# Tuning a minibinder against a DUF3828 protein

The target, a DUF3828 domain-containing protein from Sphingobacteriaceae: MKKSIGLLLLLTLPFLSPAQNLTADKGAAMLKTFYTAYISLSSGENADLEASEAKLLALRRKYCTPACLKQFKILVEETDGDPIIKAQDSYKELIKTLVIKKDLKKPNRYAVSYIDLQGTHEKTTIYVTLIEQSGALKIAHLE

The starting minibinder, 64 residues long: MSIRNFRFNFKNHPPRNIDEMKEAVRYIAEVLRYMLEEGEISRPQYARLRFLLRRLAAFLAELR

In silico complex, binder last:
């Protein structure tokens, strides 16, 4: 972590760009809230596995459509990992590298990315499609 | 400390019901964390094993 401070600062410069106004976008704001909580709860540093699993389920039920909850179960079976983060584990420092960009190629799709600076240094990207249901934004599809 | 010196002493019998299975999952999660802290397994190994344990915990939560 300490040796990666310079790299982290370089990776955060695009997040501060005026051309990427993430704070004005309701979808980006919702995904920032959701992924911040999800990464923290899925951390392998959490001692109480049952408590964290219950909170993760509650978080998925709050933010995901029923179709996305079904997709989640299928993807876990197919990939043997958590499709929301595309990994088997997380840790809280990943939140510092979290970037959320609206995908200009597809309506209501966002690219959610993070970088494992304590491991592979590879960027992980999850494409998330949002839909509005009863005045609330929900996650409808993961890729 | 090696994994050989860390004895698995949960109970003298296998889990007999869902509650005891949940207790076993909790205990195994603690053992995995201890092994990671002691350097007996790597972080990728810990992540894989912990995720399998997460899947078991989720399955048990669906049972009565």
């Amino acid at each position: 972590m300490k040796k990666s401070i310079g790299l982290l600062l370089l990776l955060t410069l695009p997040f501060l760009s005026p051309a990427q106004n993430l704070t004005a976008d309701k979808g980006a704001a919702m995904l920032k809230t959701f992924y911040t909580a999800y990464i923290s709860l899925s951390s392998g540093e959490n001692a109480d596995l049952e408590a964290s699993e219950a909170k993760l389920l509650a978080l998925r039920r709050k933010y995901c459509t029923p179709a996305c909850l079904k997709q989640f179960k299928i993807l876990v079976e197919e990939t043997d990992g958590d499709p929301i983060i595309k990994a088997q584990d997380s840790y809280k420092e990943l939140i510092k590298t979290l970037v959320i960009k609206k995908d200009l190629k597809k309506p209501n799709r966002y690219a959610v990315s993070y970088i494992d600076l304590q491991g592979t240094h590879e960027k992980t990207t999850i494409y998330v499609t949002l839909i509005e249901q009863s005045g609330a934004l929900k996650i409808a599809h993961l890729e | 400390m090696s994994i050989r010196n860390f004895r698995f002493n949960f109970k003298n019998h296998p889990p007999r019901n869902i509650d005891e299975m949940k207790e076993a999952v909790r205990y195994i999660a603690e053992v995995l964390r201890y092994m990671l802290e002691e350097g007996e397994i790597s972080r990728p190994q810990y992540a894989r094993l912990r995720f399998l344990l997460r899947r078991l915990a989720a399955f048990l939560a669906e049972l009565r």

The target site combines helices and loops and is rich in acidic residues, including Glu50, Glu53, Glu77, Asp80 and Asp82. Its Leu49 and Val76 offer nonpolar surface, and the loop around Gly44 offers backbone for hydrogen bonding. The binder faces it with helices 1 and 2.

All structures and binding outcomes here are computed rather than measured. Each round makes several swaps in the reference, the best binder so far.

## Round 1

What does Arg26Ser + Arg43Ser + Phe51Tyr do to the starting design? It ranks lower, with no reliable pose. Binder Arg26 in helix 1 forms a salt bridge with target Glu50, which serine cannot do. Binder Phe51 in helix 2 rests against target Val76, Asp80, Gly81, Asp82 and Gln88, where an added hydroxyl may fit poorly.

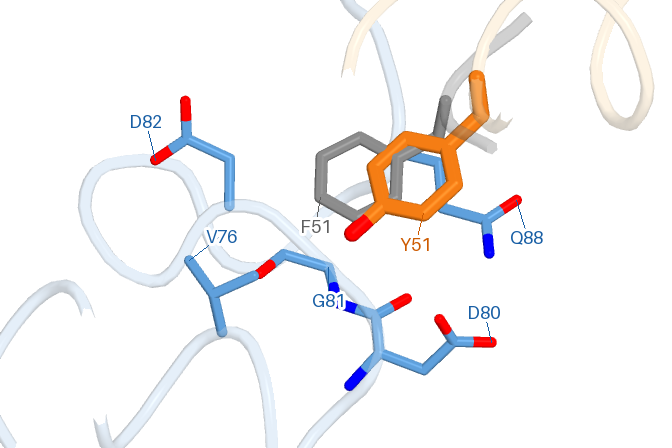
Phe51Tyr beside target Val76, Asp80 and Gln88, with the old side chain gray, the new one orange and target residues blue. Here and below, any dashes link polar atoms that lie close in one sampled model; the text goes by what most predictions agree on, which may be fewer bonds.

## Round 2

How does Ala29Glu + Phe51Glu fare? By the model, it is far less likely to bind, and its placement is uncertain. In the reference, binder Ala29 touches target Leu49. Both swaps put negative charge where nonpolar groups pack, and target Asp80 and Asp82 probably repel the new Glu51.

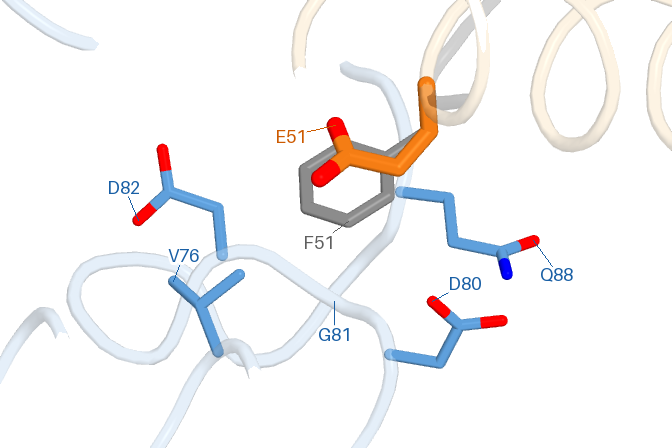
Phe51Glu, overlaid on the earlier pose, with target Val76, Asp80 and Asp82.

## Round 3

What follows from Arg33Glu + Arg50Thr + Phe51Lys? The variant ranks far lower and cannot be placed confidently. Binder Arg33 and Arg50 hydrogen-bond to the backbone of target Glu45 and Asn46, respectively, bonds their replacements may not sustain. Lysine suits the site's charge but lacks phenylalanine's flat packing face.

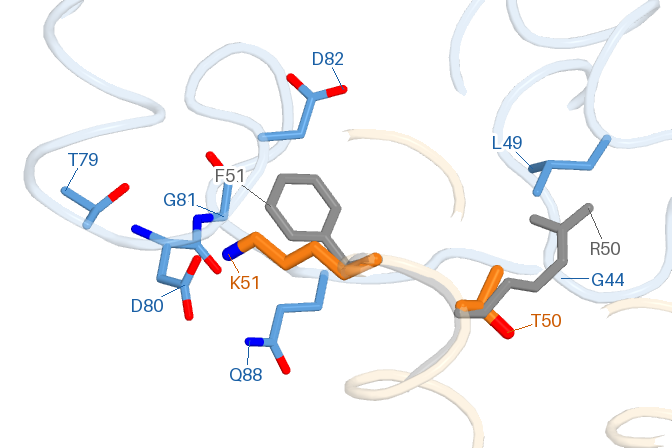
Phe51Lys + Arg50Thr, overlaid on the earlier pose, with target Gly44, Asp80 and Gln88.

## Round 4

Where does Ala47Gln + Arg50Lys + Phe51Leu rank? Far lower, with no dependable pose. Binder Ala47 lies against target Asp89, where glutamine may be crowded. The other swaps preserve charge or hydrophobicity, but lysine has fewer hydrogen-bond donors than arginine, and leucine has no ring.

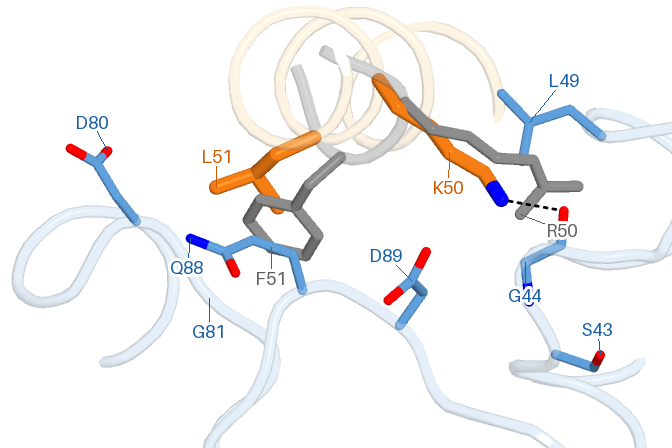
Arg50Lys + Phe51Leu near target Gly44, Asp80 and Gln88.

## Round 5

What happens with Arg33Tyr + Tyr46His + Arg50Ser? The model finds binding less likely and leaves the pose unsettled. Binder Tyr46 packs against target Gly44 and hydrogen-bonds to its backbone. Since binder Arg33 and Arg50 hold the same loop, the swaps plausibly loosen this whole edge.

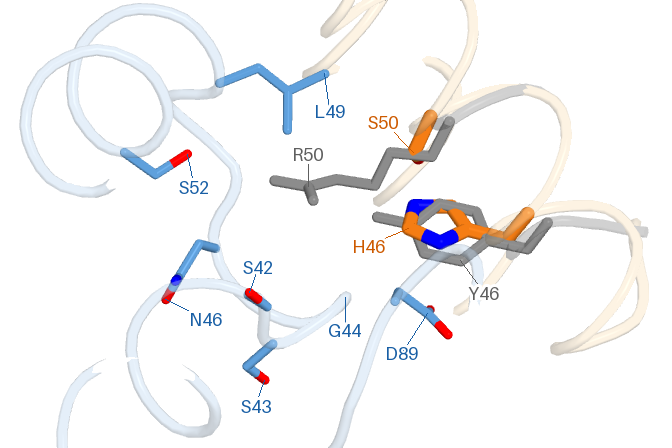
Arg50Ser + Tyr46His near target Ser43, Gly44 and Asn46.

## Round 6

How does Arg26Lys + Arg50Leu + Arg54Tyr compare? It ranks far lower, without a trustworthy pose. Binder Arg54 in helix 2 forms salt bridges with target Glu53 and Asp82. Tyrosine cannot replace that charge, and leucine cannot supply the hydrogen bond of Arg50's side chain, so either loss may contribute.

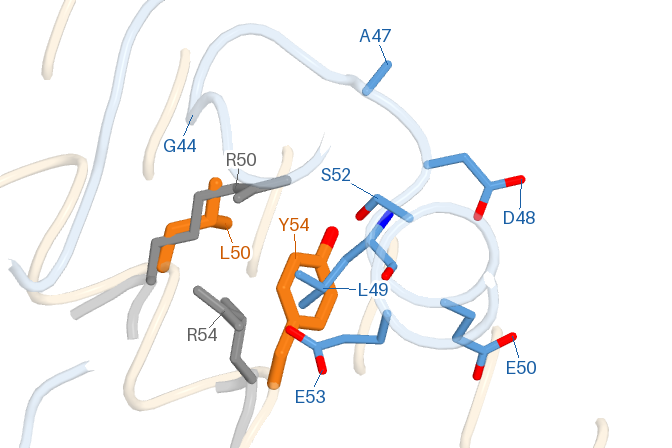
Arg54Tyr + Arg50Leu, overlaid on the earlier pose, with target Gly44, Leu49 and Glu53.

## Round 7

What comes of Leu53Val + Arg54Trp + Glu62Asp? Binding is less likely, by the model, and no clear pose emerges. Binder Leu53 touches target Leu49, while binder Glu62 only grazes target Lys73. Shorter replacements may fall out of reach, and tryptophan adds bulk without Arg54's charge pairing.

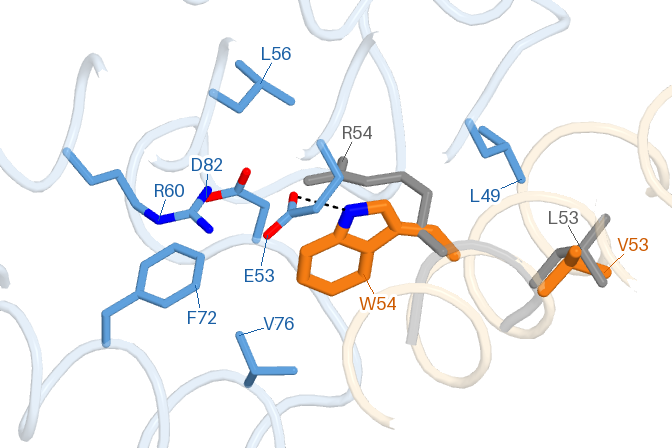
Arg54Trp + Leu53Val near target Leu49, Glu53 and Asp82.

## Round 8

What is the effect of Phe6Pro + Phe51Tyr + Arg55Ala? The design ranks far lower, its position unresolved. Binder Arg55 lies against target Val76 and pairs with target Glu77 and Asp80, which small, neutral alanine cannot reproduce. Binder Phe6 makes no steady contact, though proline could reshape its loop.

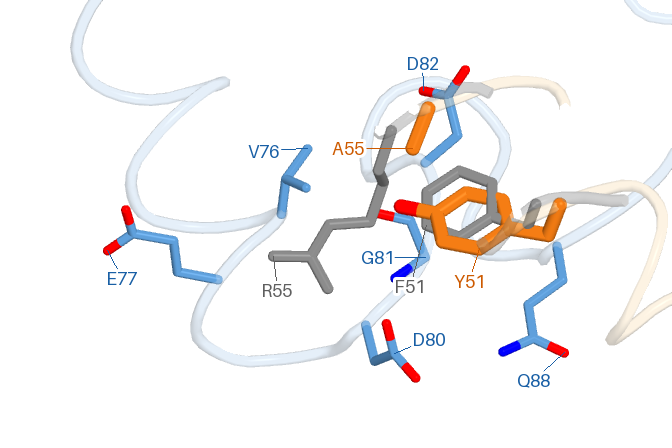
Phe51Tyr + Arg55Ala near target Val76, Glu77 and Asp80.

## Round 9

And Tyr46Val + Arg55Tyr? The model judges it far less likely to bind and offers no firm pose. Valine probably falls short of target Gly44. Tyrosine might still cover target Val76, but it cannot form salt bridges with the neighbouring acids.

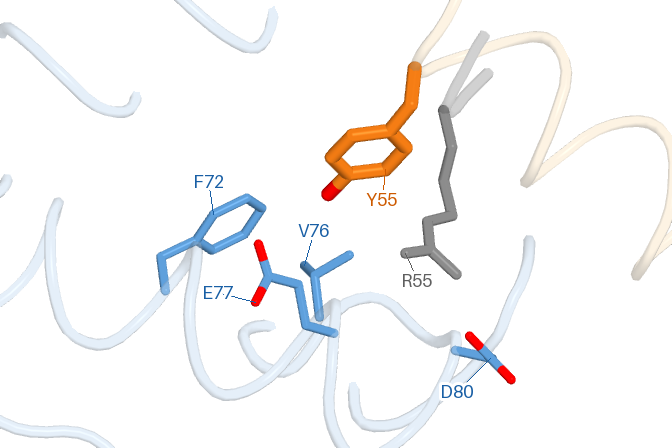
Arg55Tyr near target Val76, Glu77 and Asp80.

## Round 10

How does Arg26Asp + Glu37Arg + Ala57Met fare? It ranks far higher and becomes the reference. Met57 in binder helix 2 packs against target Glu50 and Glu53, where alanine has no steady contact. Binder Asp26 trades the old salt bridge for hydrogen bonds to the backbone of target Leu49 and Glu50.

Aspartate suits the exposed backbone NH groups at the start of a helix, which may offset repulsion from target Asp48 and Glu50. Binder Arg37 makes no steady contact, and binder Leu53 loses its packing on target Leu49. No single swap can take the credit.

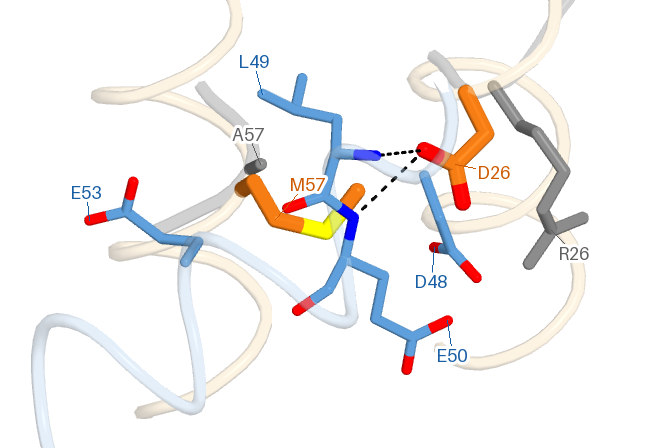
Arg26Asp + Ala57Met near target Asp48, Leu49, Glu50 and Glu53.

## Round 11

What happens with Arg48His + Leu52Gln? The design is more likely to bind, by the model, and both helix 2 swaps carry forward. Binder His48 keeps arginine's packing against target Gln88 and adds a hydrogen bond to it. Binder Gln52 hydrogen-bonds to target Asp80, where leucine has no lasting contact. Either polar pairing could explain the gain.

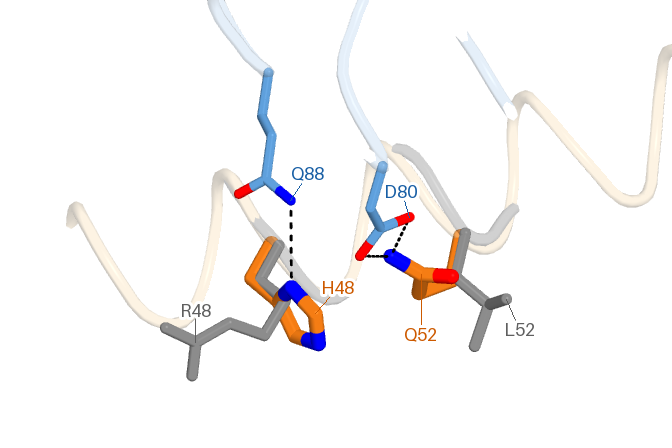
Arg48His + Leu52Gln near target Asp80 and Gln88.

## Round 12

Where does Glu30Asp + Phe51Met + Arg54Met rank? Far lower than the reference. Binder Met51 keeps part of the ring's packing but loses target Val76 and Asp82. Binder Met54 still touches target Leu49 and Glu53, without the salt bridges. Binder Arg50 shifts its backbone bond from target Asn46 to Ser43, and position 30 stays off the interface. Flexible nonpolar chains seem a poor substitute for ring and charge.

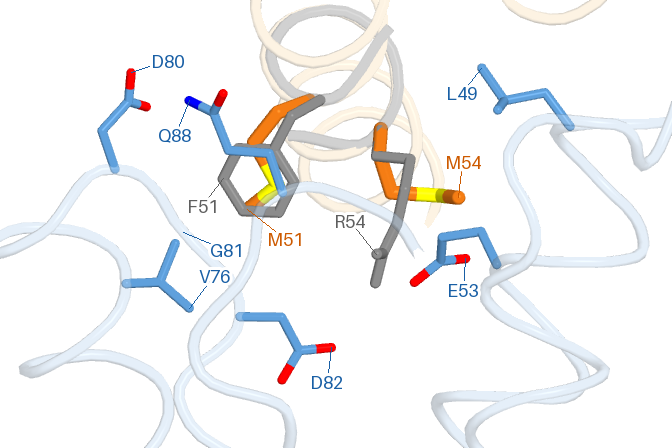
Arg54Met + Phe51Met near target Glu53, Val76 and Asp82.

## Round 13

What does Phe51Tyr + Leu53Gln do? It makes binding far less likely in the model, with no secure pose. Binder Leu53 now only brushes target Leu49, so glutamine may instead disturb the binder's own packing. The tyrosine hydroxyl is again a suspect, though never tested alone.

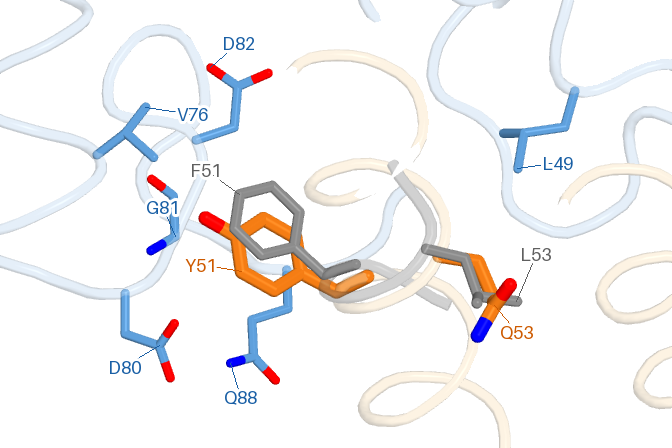
Phe51Tyr + Leu53Gln near target Leu49, Val76 and Asp82.

## Round 14

How does Arg33Trp + Arg43Thr + Met57Asn compare? It ranks far lower and lacks a convincing pose. In this reference, binder Arg33 rests on target Ala47, and binder Arg43 forms a salt bridge with target Asp89. The swaps remove positive charge facing an acidic site, and asparagine probably cannot match methionine's packing along target Glu50 and Glu53.

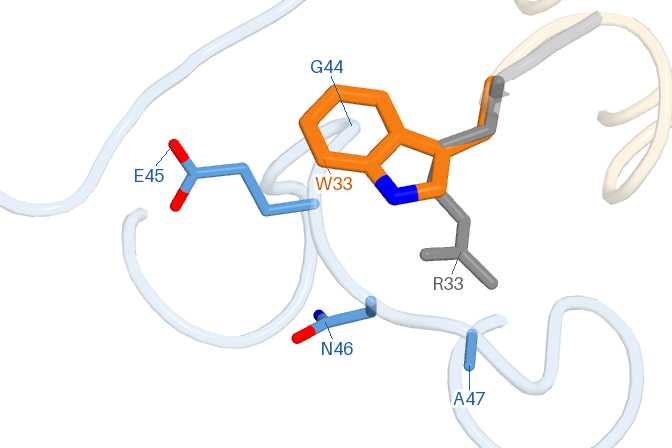
Arg33Trp, overlaid on the earlier pose, with target Glu45, Asn46 and Ala47.

## Round 15

What follows from His48Leu + Arg50Asp + Phe51Leu? By the model, binding is far less likely and the arrangement uncertain. Leucine cannot make histidine's hydrogen bond to target Gln88. Aspartate reverses the charge beside the target's Gly44 loop, and the binder again loses its ring at position 51.

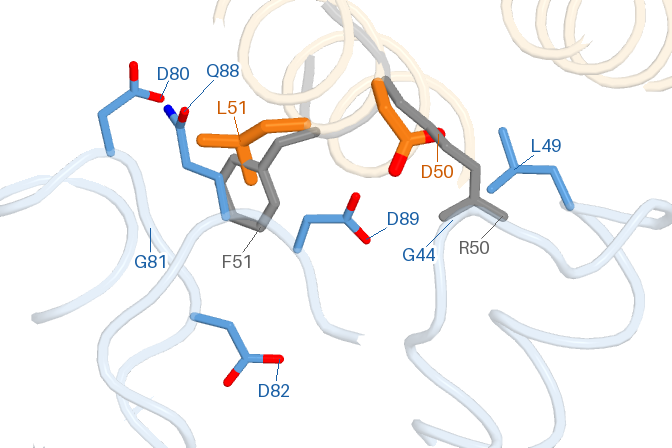
Phe51Leu + Arg50Asp, overlaid on the earlier pose, with target Gly44, Asp82 and Gln88.

## Round 16

What comes of Ile3Leu + Arg16Glu + Ala61Ile? It ranks higher and becomes the reference. Unlike alanine, Ile61 in binder helix 2 reaches target Glu53 and Ala54. Binder Ala58 also gains contact with target Glu53, while binder Arg54 leaves target Leu49. Loop positions 3 and 16 make no steady contact before or after, so extended helix packing is a plausible, unproven cause.

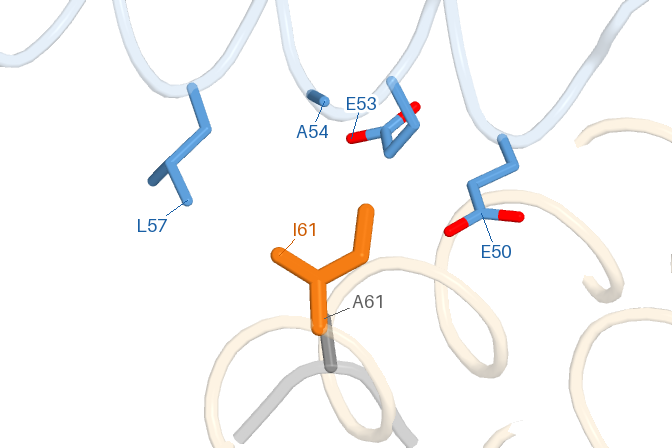
Ala61Ile near target Glu53, Ala54 and Leu57.

## Round 17

What is the effect of Lys22Leu + Asp26Tyr + Ala58Val? The variant ranks lower, so the reference stands. Binder Leu22 loses lysine's salt bridge to target Glu50. Binder Tyr26 packs against that glutamate and hydrogen-bonds to it, but gives up aspartate's backbone bonds. Binder Val58 still touches target Glu53, while binder Arg54 loses its bridge to target Asp82. These polar losses may outweigh the relief from like charges.

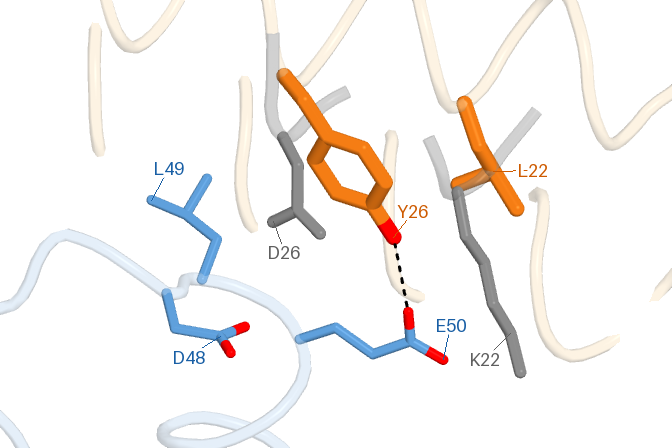
Asp26Tyr + Lys22Leu near target Asp48, Leu49 and Glu50.

## What this target wants

The best design, from round 16: MSLRNFRFNFKNHPPENIDEMKEAVDYIAEVLRYMLREGEISRPQYAHLRFQLRRLMAFLIELR

It carries Ile3Leu + Arg16Glu + Arg26Asp + Glu37Arg + Arg48His + Leu52Gln + Ala57Met + Ala61Ile. It ranks far higher than the start, and its interface is confidently predicted.

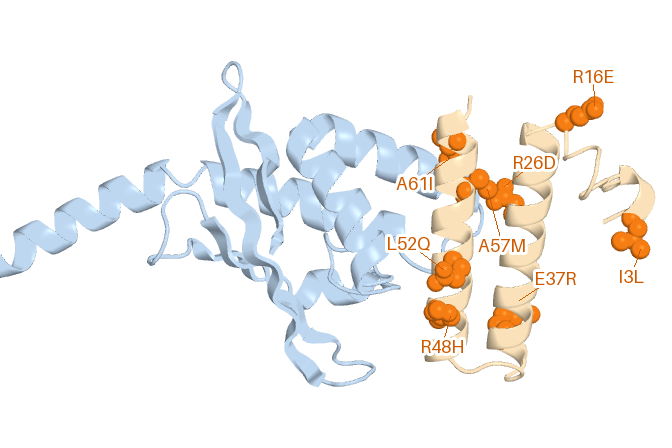
The final complex, with the target pale blue, the binder pale orange and side chains that differ from the start as orange spheres.

The predictions favor a binder built around Phe51, packed between target Val76 and Gln88, with Arg54 and Arg55 pairing with the surrounding acids. Binder Tyr46 and Arg50 supply hydrogen bonds to the backbone of the target's Gly44 loop.

Around that core, they favor hydrogen-bonding side chains at binder positions 48 and 52, and larger nonpolar ones at 57 and 61 to lie along target Glu53. In helix 1, they favor Lys22 opposite target Glu50, a small Ala29 against target Leu49, and Asp26 at the target backbone despite the acids nearby.

Avoid replacing binder Phe51, even with tyrosine, or giving up the arginines at 50, 54 and 55. Every variant that does so ranks lower, although the swaps always come in groups, so each position's role remains an inference.